Mutations in a nanobody against a putative Fis-like DNA-binding protein

The target is a putative Fis-like DNA-binding protein from a Pseudomonadales bacterium.

Target sequence: MAKKNISKAVRRTVEAYIADMEDQEITDLYELVLKEVEAPMLNSVLRHTGNNQSKTATMLGLSRGTLRKKLRKYRLL

Starting nanobody, numbered sequentially along the chain: QVQLVESGGGSVQAGGSLRLSCAASGQTSKIAVMGWFRQAPGKEREGVAALSRLLGEAYYADSVKGRFTVSLDNAKNTVYLQMNSLKPEDTALYYCAASGLPDLLAFPDTPDTYWGQGTQVTVSA

Structure prediction before any mutation:
Amino acid sequence: MAKKNISKAVRRTVEAYIADMEDQEITDLYELVLKEVEAPMLNSVLRHTGNNQSKTATMLGLSRGTLRKKLRKYRLL
Amino acid sequence: QVQLVESGGGSVQAGGSLRLSCAASGQTSKIAVMGWFRQAPGKEREGVAALSRLLGEAYYADSVKGRFTVSLDNAKNTVYLQMNSLKPEDTALYYCAASGLPDLLAFPDTPDTYWGQGTQVTVSA
Repeated sequence: MAKKNISKAVRRTVEAYIADMEDQEITDLYELVLKEVEAPMLNSVLRHTGNNQSKTATMLGLSRGTLRKKLRKYRLL
Repeated sequence: QVQLVESGGGSVQAGGSLRLSCAASGQTSKIAVMGWFRQAPGKEREGVAALSRLLGEAYYADSVKGRFTVSLDNAKNTVYLQMNSLKPEDTALYYCAASGLPDLLAFPDTPDTYWGQGTQVTVSA
């Protein structure tokens, strides 16, 4: 697909995962989806800014503190 | 805690096939990626293949592309490695790995990575 639609991709991914789990209890789906989105977004912006956390935080609209917390979560510090 | 149990290793002649299995148990709901690493004697451990549990996307080392296929049964928390067209160079101890972070192959040596005990694959000429 030449065009990207993040909303459609998330919906399709979630629906497929639920189907794959059949009758199994699903927990932690929120965090599973969030991890797949946050990590590459942080990586891409960090790469763009040359690992400049201040510029990265500004671009993402996050405080420096919030950015650092997420970077620790994903082992990007 | 997550426990990983591998099976399916063994000896095979070059050109042959093997299928590895790895079942995860315990606190599996937070696992984002499952995959396979291998280590030959005297060499560093290398990533072989991994699969995103949510996305279903597979990643392969260049040396195994086209020959190996990773797959995942989410309902059974089990990852498989189908190894075809095996070469003597594929001889190694194969480890199953699982991570709560999406970049297992890039960051295998973190506290969030769970490892199996390994299963030996031996490919004779």

Every structure and binding change described here is a computer prediction, not a measurement.

1. The first mutant changes F to L at position 107, in CDR3, and computed binding goes up. The phenylalanine only grazes target R75, and the leucine brushes both Y74 and R75. Nearby, binder P111 now rests against R75, so the smaller side chain may help by letting the loop settle. This mutant becomes the reference, the best design so far.

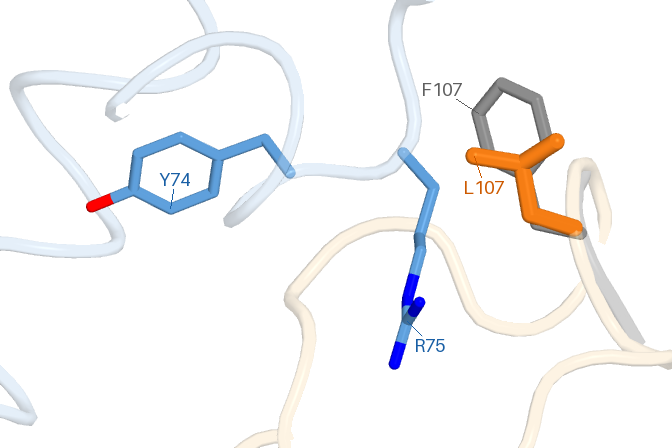
F to L at position 107 beside target Y74 and R75, with the old side chain gray, the new one orange and target residues blue. In every panel, a dashed line is a polar contact in that particular model; the text goes by what most predictions agree on, which may be fewer bonds.

2. Changing L to F at position 54 (CDR2) and D to N at position 112 (CDR3) gives a large predicted loss. In the reference, L54 nestles among target T13, Y17, V33 and E36, while D112 forms a salt bridge with target R75. The mutant cannot be placed reliably. A rigid ring may crowd the first site, and a neutral amide gives up the charge pairing at the second, but either could be responsible.

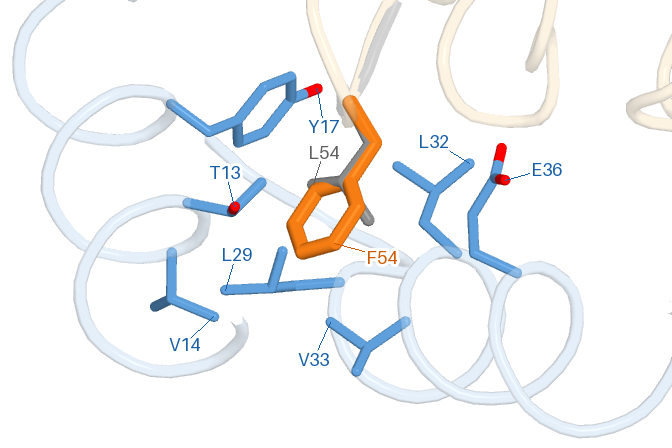
L to F at position 54, among target residues including T13, Y17, V33 and E36.

3. With A to V at position 32 (CDR1) and D to G at position 103 (CDR3), the modelled interface improves. Valine presses against target E36, which alanine scarcely reaches, and glycine gives up only a glancing contact with target N43. Binder P102 gains contact with target A39, while binder K30 loses its backbone hydrogen bond to target K35. Fuller packing or a freer loop could explain the gain. Both mutations enter the reference.

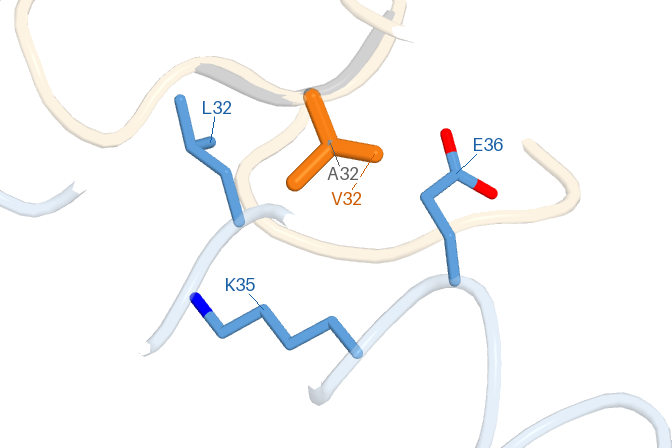
A to V at position 32, with target L32, K35 and E36.

4. This mutant combines S to N at position 29 (CDR1) with L to Q at position 54, and scores far below the reference. S29 normally hydrogen-bonds to target T27 and D28, and L54 covers a largely hydrophobic patch. No dependable binding geometry emerges. Polar glutamine plausibly suits that patch poorly, though asparagine may also disturb the serine's bonds.

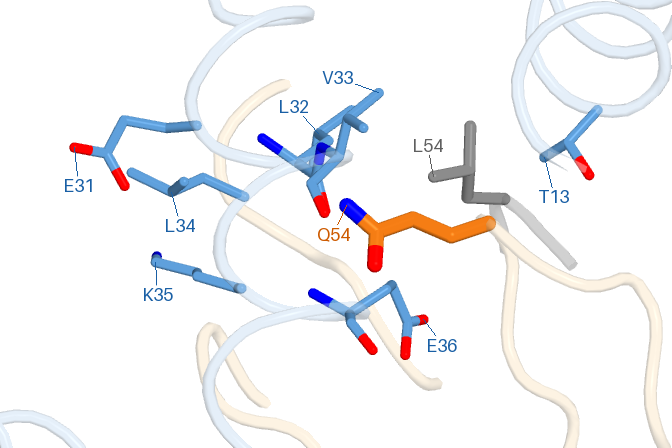
L to Q at position 54, laid onto the earlier design's pose near target T13, L32, V33 and E36.

5. Computed binding falls sharply with S to H at position 29 and L to N at position 55 (CDR2). The mutations replace the hydroxyl that bonds to target T27 and D28 and the leucine that lies against target E36. Even a charged glutamate offers a nonpolar stem to lean on, which asparagine would probably cover less well. The mutant's placement is too uncertain to show new contacts.

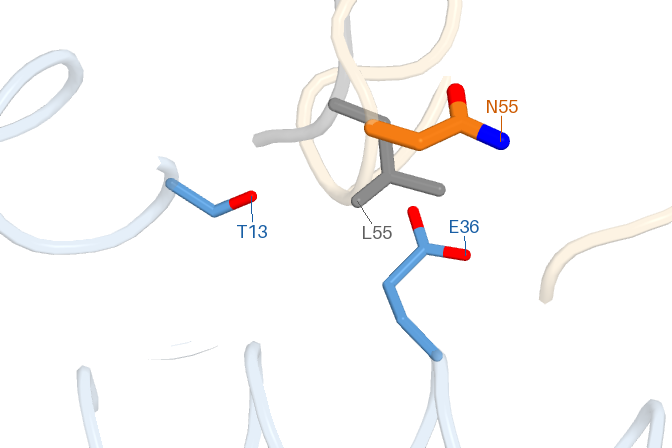
L to N at position 55, laid onto the earlier design's pose with target T13 and E36.

6. A single mutation, G to F at position 100 in CDR3, brings a large predicted loss. G100 makes a backbone hydrogen bond to target K35, and the mutant has no trustworthy pose. Phenylalanine has the same backbone groups, so that contact does not explain the result. The ring may be hard to accommodate in this particular sequence.

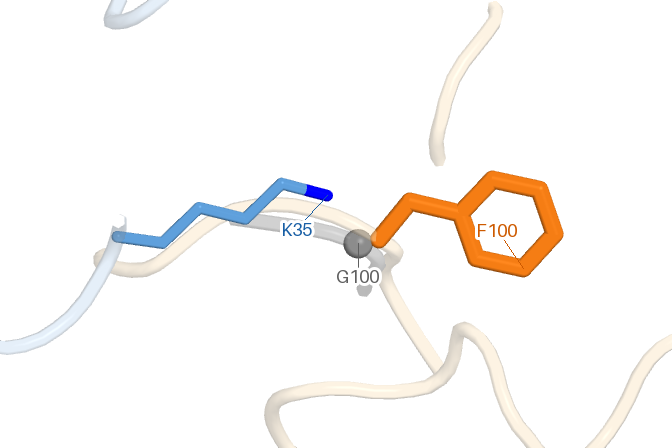
G to F at position 100, beside target K35.

7. The modelled interface deteriorates badly after P to D at position 102. The proline sits against target K35 and A39, whereas the aspartate mutant finds no settled position. An acid near a lysine might look attractive, but it removes a nonpolar ring that stiffens the loop, and it may also be repelled by target E36. The reference stands.

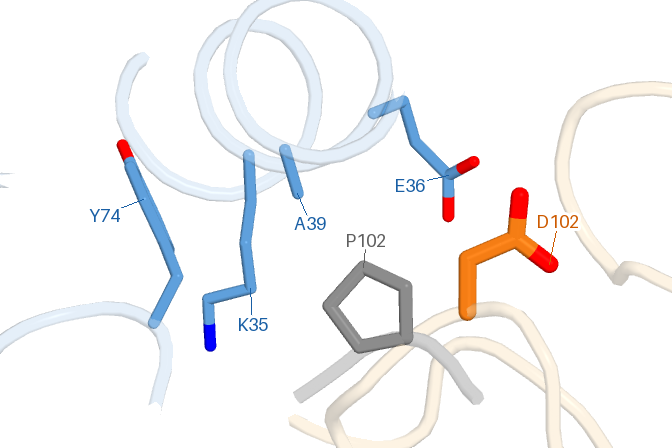
P to D at position 102, with target K35, E36, A39 and Y74.

8. Pairing I to A at position 31 (CDR1) with S to T at position 52 (CDR2) sends computed binding far down. I31 only skims target L32, while S52 hydrogen-bonds to target E36. The mutant's pose is unreliable. Threonine keeps a hydroxyl but its methyl group may misalign it, and alanine might leave CDR1 less well supported.

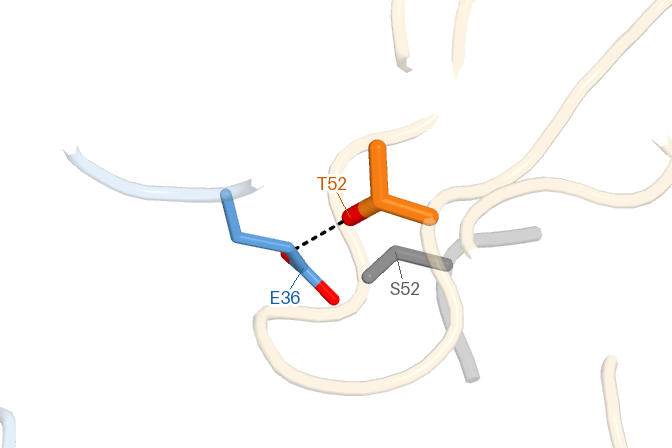
S to T at position 52, beside target E36.

9. G to K at position 100 scores far below the reference. The model cannot position this mutant with confidence, so the fate of the backbone bond to target K35 is unknown. Repulsion between the lysines is possible, but uncharged phenylalanine also scores poorly here, which suggests a difficulty with added bulk in the present setting.

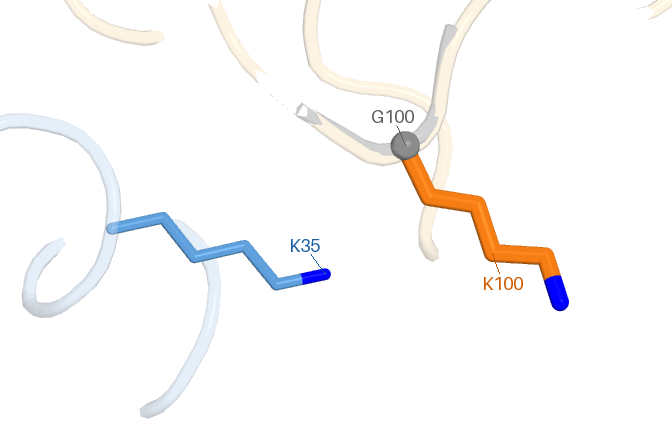
G to K at position 100, laid onto the earlier design's pose beside target K35.

10. A large predicted loss follows V to N at position 32 together with L to M at position 101 (CDR3). In the reference, V32 leans on target E36 and L101 on target Y74 and R75. The mutant yields no convincing complex. Both original side chains are branched and nonpolar, and either the polar asparagine or the more flexible methionine could fit less snugly.

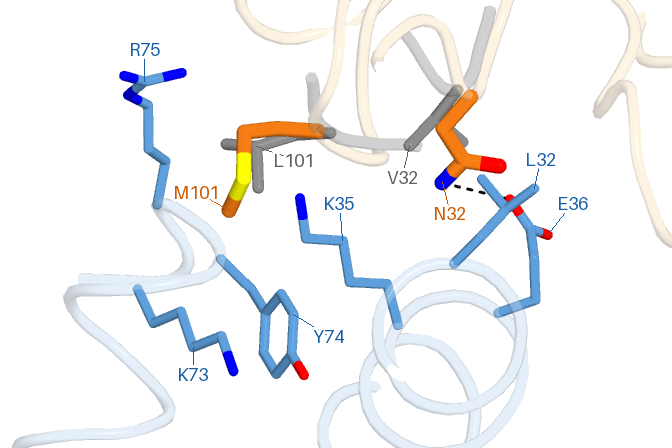
V to N at position 32 and L to M at position 101, near target residues including E36, Y74 and R75.

11. Next come V to R at position 32 and L to Y at position 101, and computed binding drops steeply. Arginine could in principle pair with target E36, and tyrosine could stack on target Y74, but there is no reliable pose to support either idea. With the previous mutant, this suggests that at least one of these sites prefers its compact aliphatic residue.

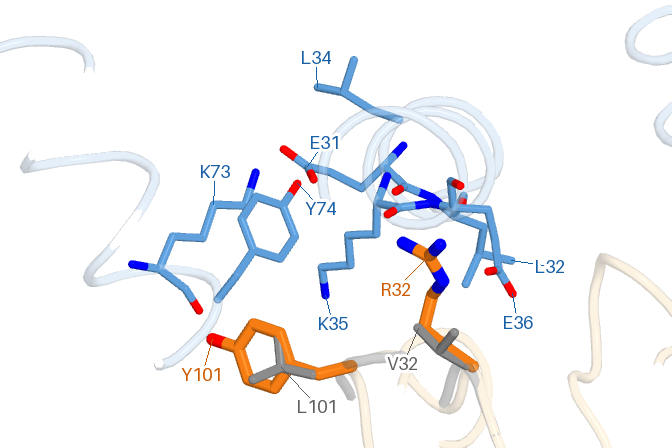
V to R at position 32 and L to Y at position 101, laid onto the earlier design's pose near target K35, E36, K73 and Y74.

12. On its own, S to L at position 29 lowers computed binding. Leucine lies against target I26 and T27 but cannot make the serine's hydrogen bonds to T27 and D28. Added packing elsewhere, including binder V32 and L54 against target L32, does not compensate. The polar bonds seem to be worth more than the extra nonpolar contact, and S29 stays.

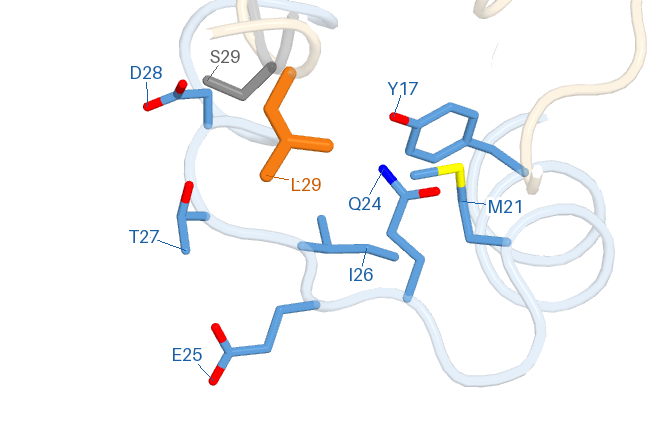
S to L at position 29, near target residues including I26, T27 and D28.

13. The mutant with S to Y at position 52 and R to W at position 53, both in CDR2, scores far below the reference. S52 bonds to target E36, and R53 lightly touches target Y17 and M21. No credible pose remains. Adjacent aromatic rings may overfill the space, and tyrosine would hold its hydroxyl much farther out than serine does.

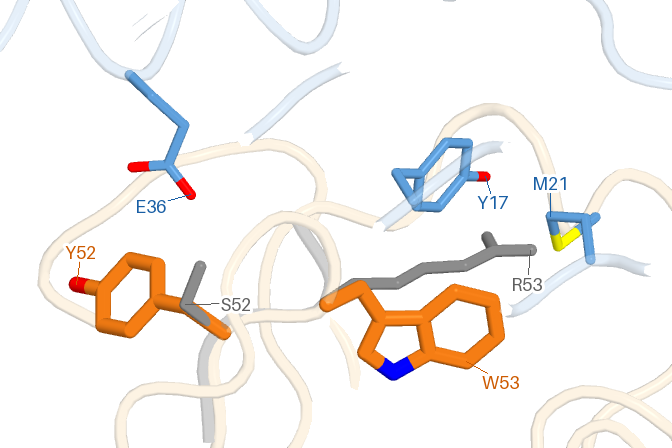
S to Y at position 52 and R to W at position 53, laid onto the earlier design's pose with target Y17, M21 and E36.

14. With S to I at position 29 and V back to A at position 32, the modelled interface deteriorates severely. Isoleucine trades the serine's hydrogen bonds for faint contacts around target E25 to D28, and alanine only grazes target L32 and E36. Binder A75 gains a backbone bond to target Q24 but leaves M21, and binder P102 leaves target A39. Both mutations loosen local contacts, so both may contribute.

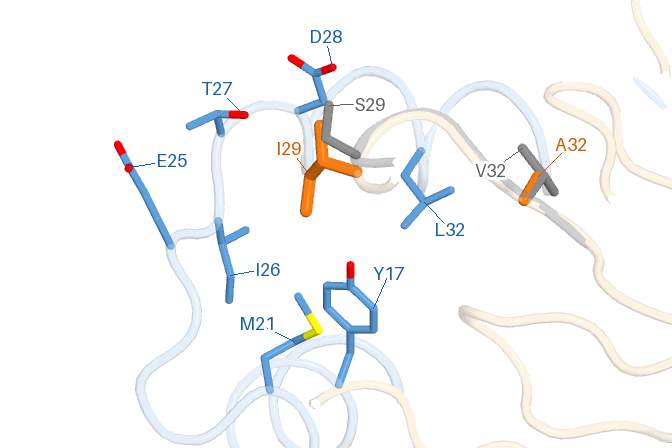
S to I at position 29 and V to A at position 32, with target residues including I26, T27, D28 and L32.

15. S to K at position 29 plus P to S at position 111 (CDR3) gives a predicted loss. Lysine bonds to the backbone of target E25 in place of the serine's links to T27 and D28. S111 hydrogen-bonds to target R75, where proline offered nonpolar contact. Binder R53 and L54 also gain packing, against target Y17 and L32 respectively, but the new contacts apparently do not make up for the old.

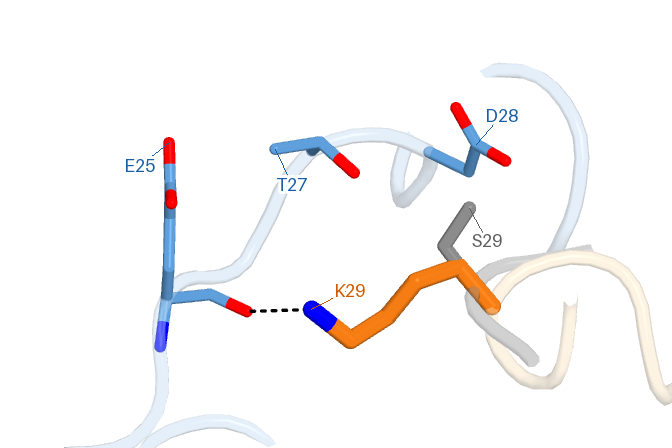
S to K at position 29, with target E25, T27 and D28.

16. Combining V to T at position 33 (CDR1) with G to F at position 100 raises computed binding. Neither residue at binder position 33 makes lasting contact with the target, and F100 keeps the backbone bond to target K35, so the contacts do not explain the gain. This mutant differs from mutant 6 only by T33, which evidently makes F100 acceptable to the model, perhaps through packing within the nanobody. T33 alone is untested. Both mutations join the reference.

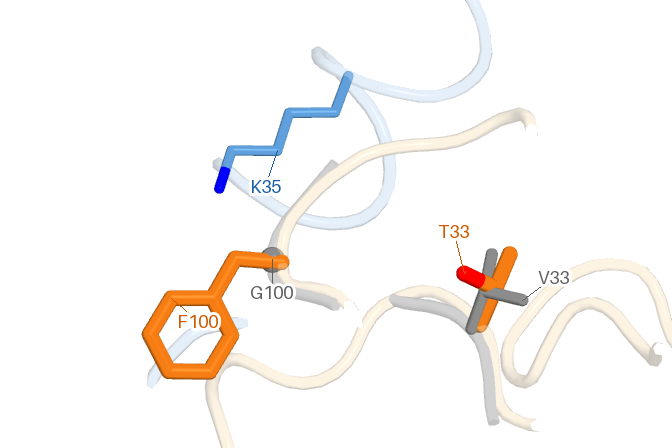
G to F at position 100 and V to T at position 33, with target K35.

17. Computed binding goes down sharply with S to H at position 29 and R to L at position 53. In the current reference, S29 bonds to target D28 and R53 lies against target Y17. The mutant cannot be placed with any certainty. Its result fits the earlier losses at position 29, although removing arginine from beside the aromatic ring could matter too.

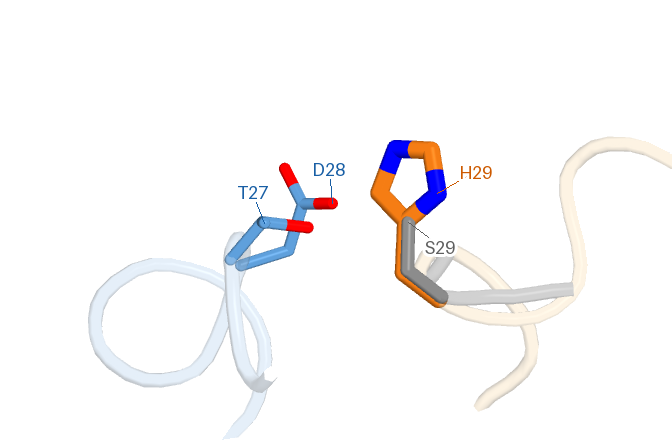
S to H at position 29, laid onto the earlier design's pose with target T27 and D28.

18. A to K at position 106, in CDR3, leaves computed binding essentially unchanged. Neither side chain keeps up any contact with the target, so the added charge probably has little to act on. The reference is retained.

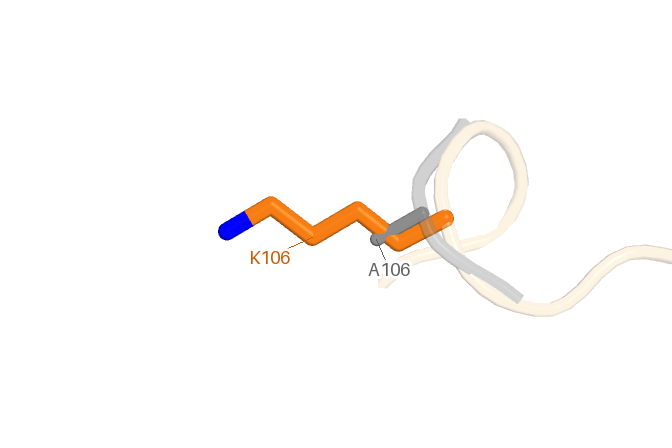
A to K at position 106, with no target residue close enough to be drawn.

The best design overall is mutant 16, which carries V32, T33, F100, G103 and L107. It scores far above the starting nanobody, although confidence in its predicted interface is only moderate.

Final sequence: QVQLVESGGGSVQAGGSLRLSCAASGQTSKIVTMGWFRQAPGKEREGVAALSRLLGEAYYADSVKGRFTVSLDNAKNTVYLQMNSLKPEDTALYYCAASFLPGLLALPDTPDTYWGQGTQVTVSA

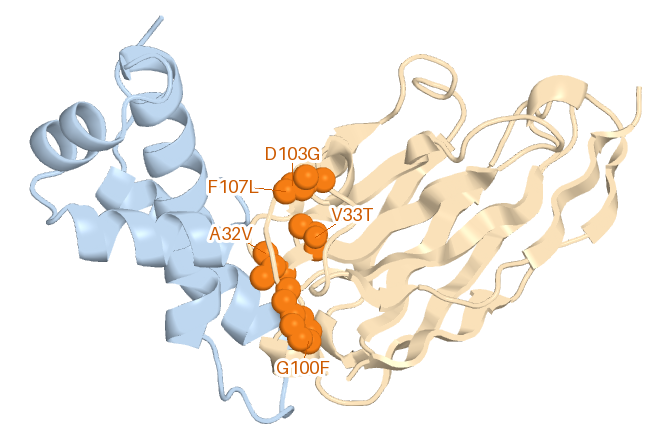
The final complex, with the target pale blue, the binder pale orange and side chains that differ from the start as orange spheres.

Against this target, the predictions favor compact nonpolar side chains on the helical surface. Binder L54 covers target T13, Y17, V33 and E36, binder V32 and L55 also lean on E36, and binder P102 meets target K35 and A39. Around target Y17 and M21, binder R53 and the framework residues N74 and A75 extend the contact. At the target's C-terminus, binder L101 lies against Y74 and R75, with binder T110 and P111 also against R75 and leucine preferred to phenylalanine at position 107.

The favored polar anchors are small serines at binder positions 29 and 52, bonding to target D28 and E36 respectively, and an acid at position 112 for target R75. Position 100 bonds to target K35 through its backbone, and phenylalanine scores well there only alongside T33.

The predictions argue against enlarging S29, placing an acid at position 102, or adding bulk at position 100 while binder V33 remains. They also discourage polar or bulky replacements at positions 32, 54, 55 and 101 and larger residues at position 52, though that evidence comes from paired mutations and is less certain for any one site.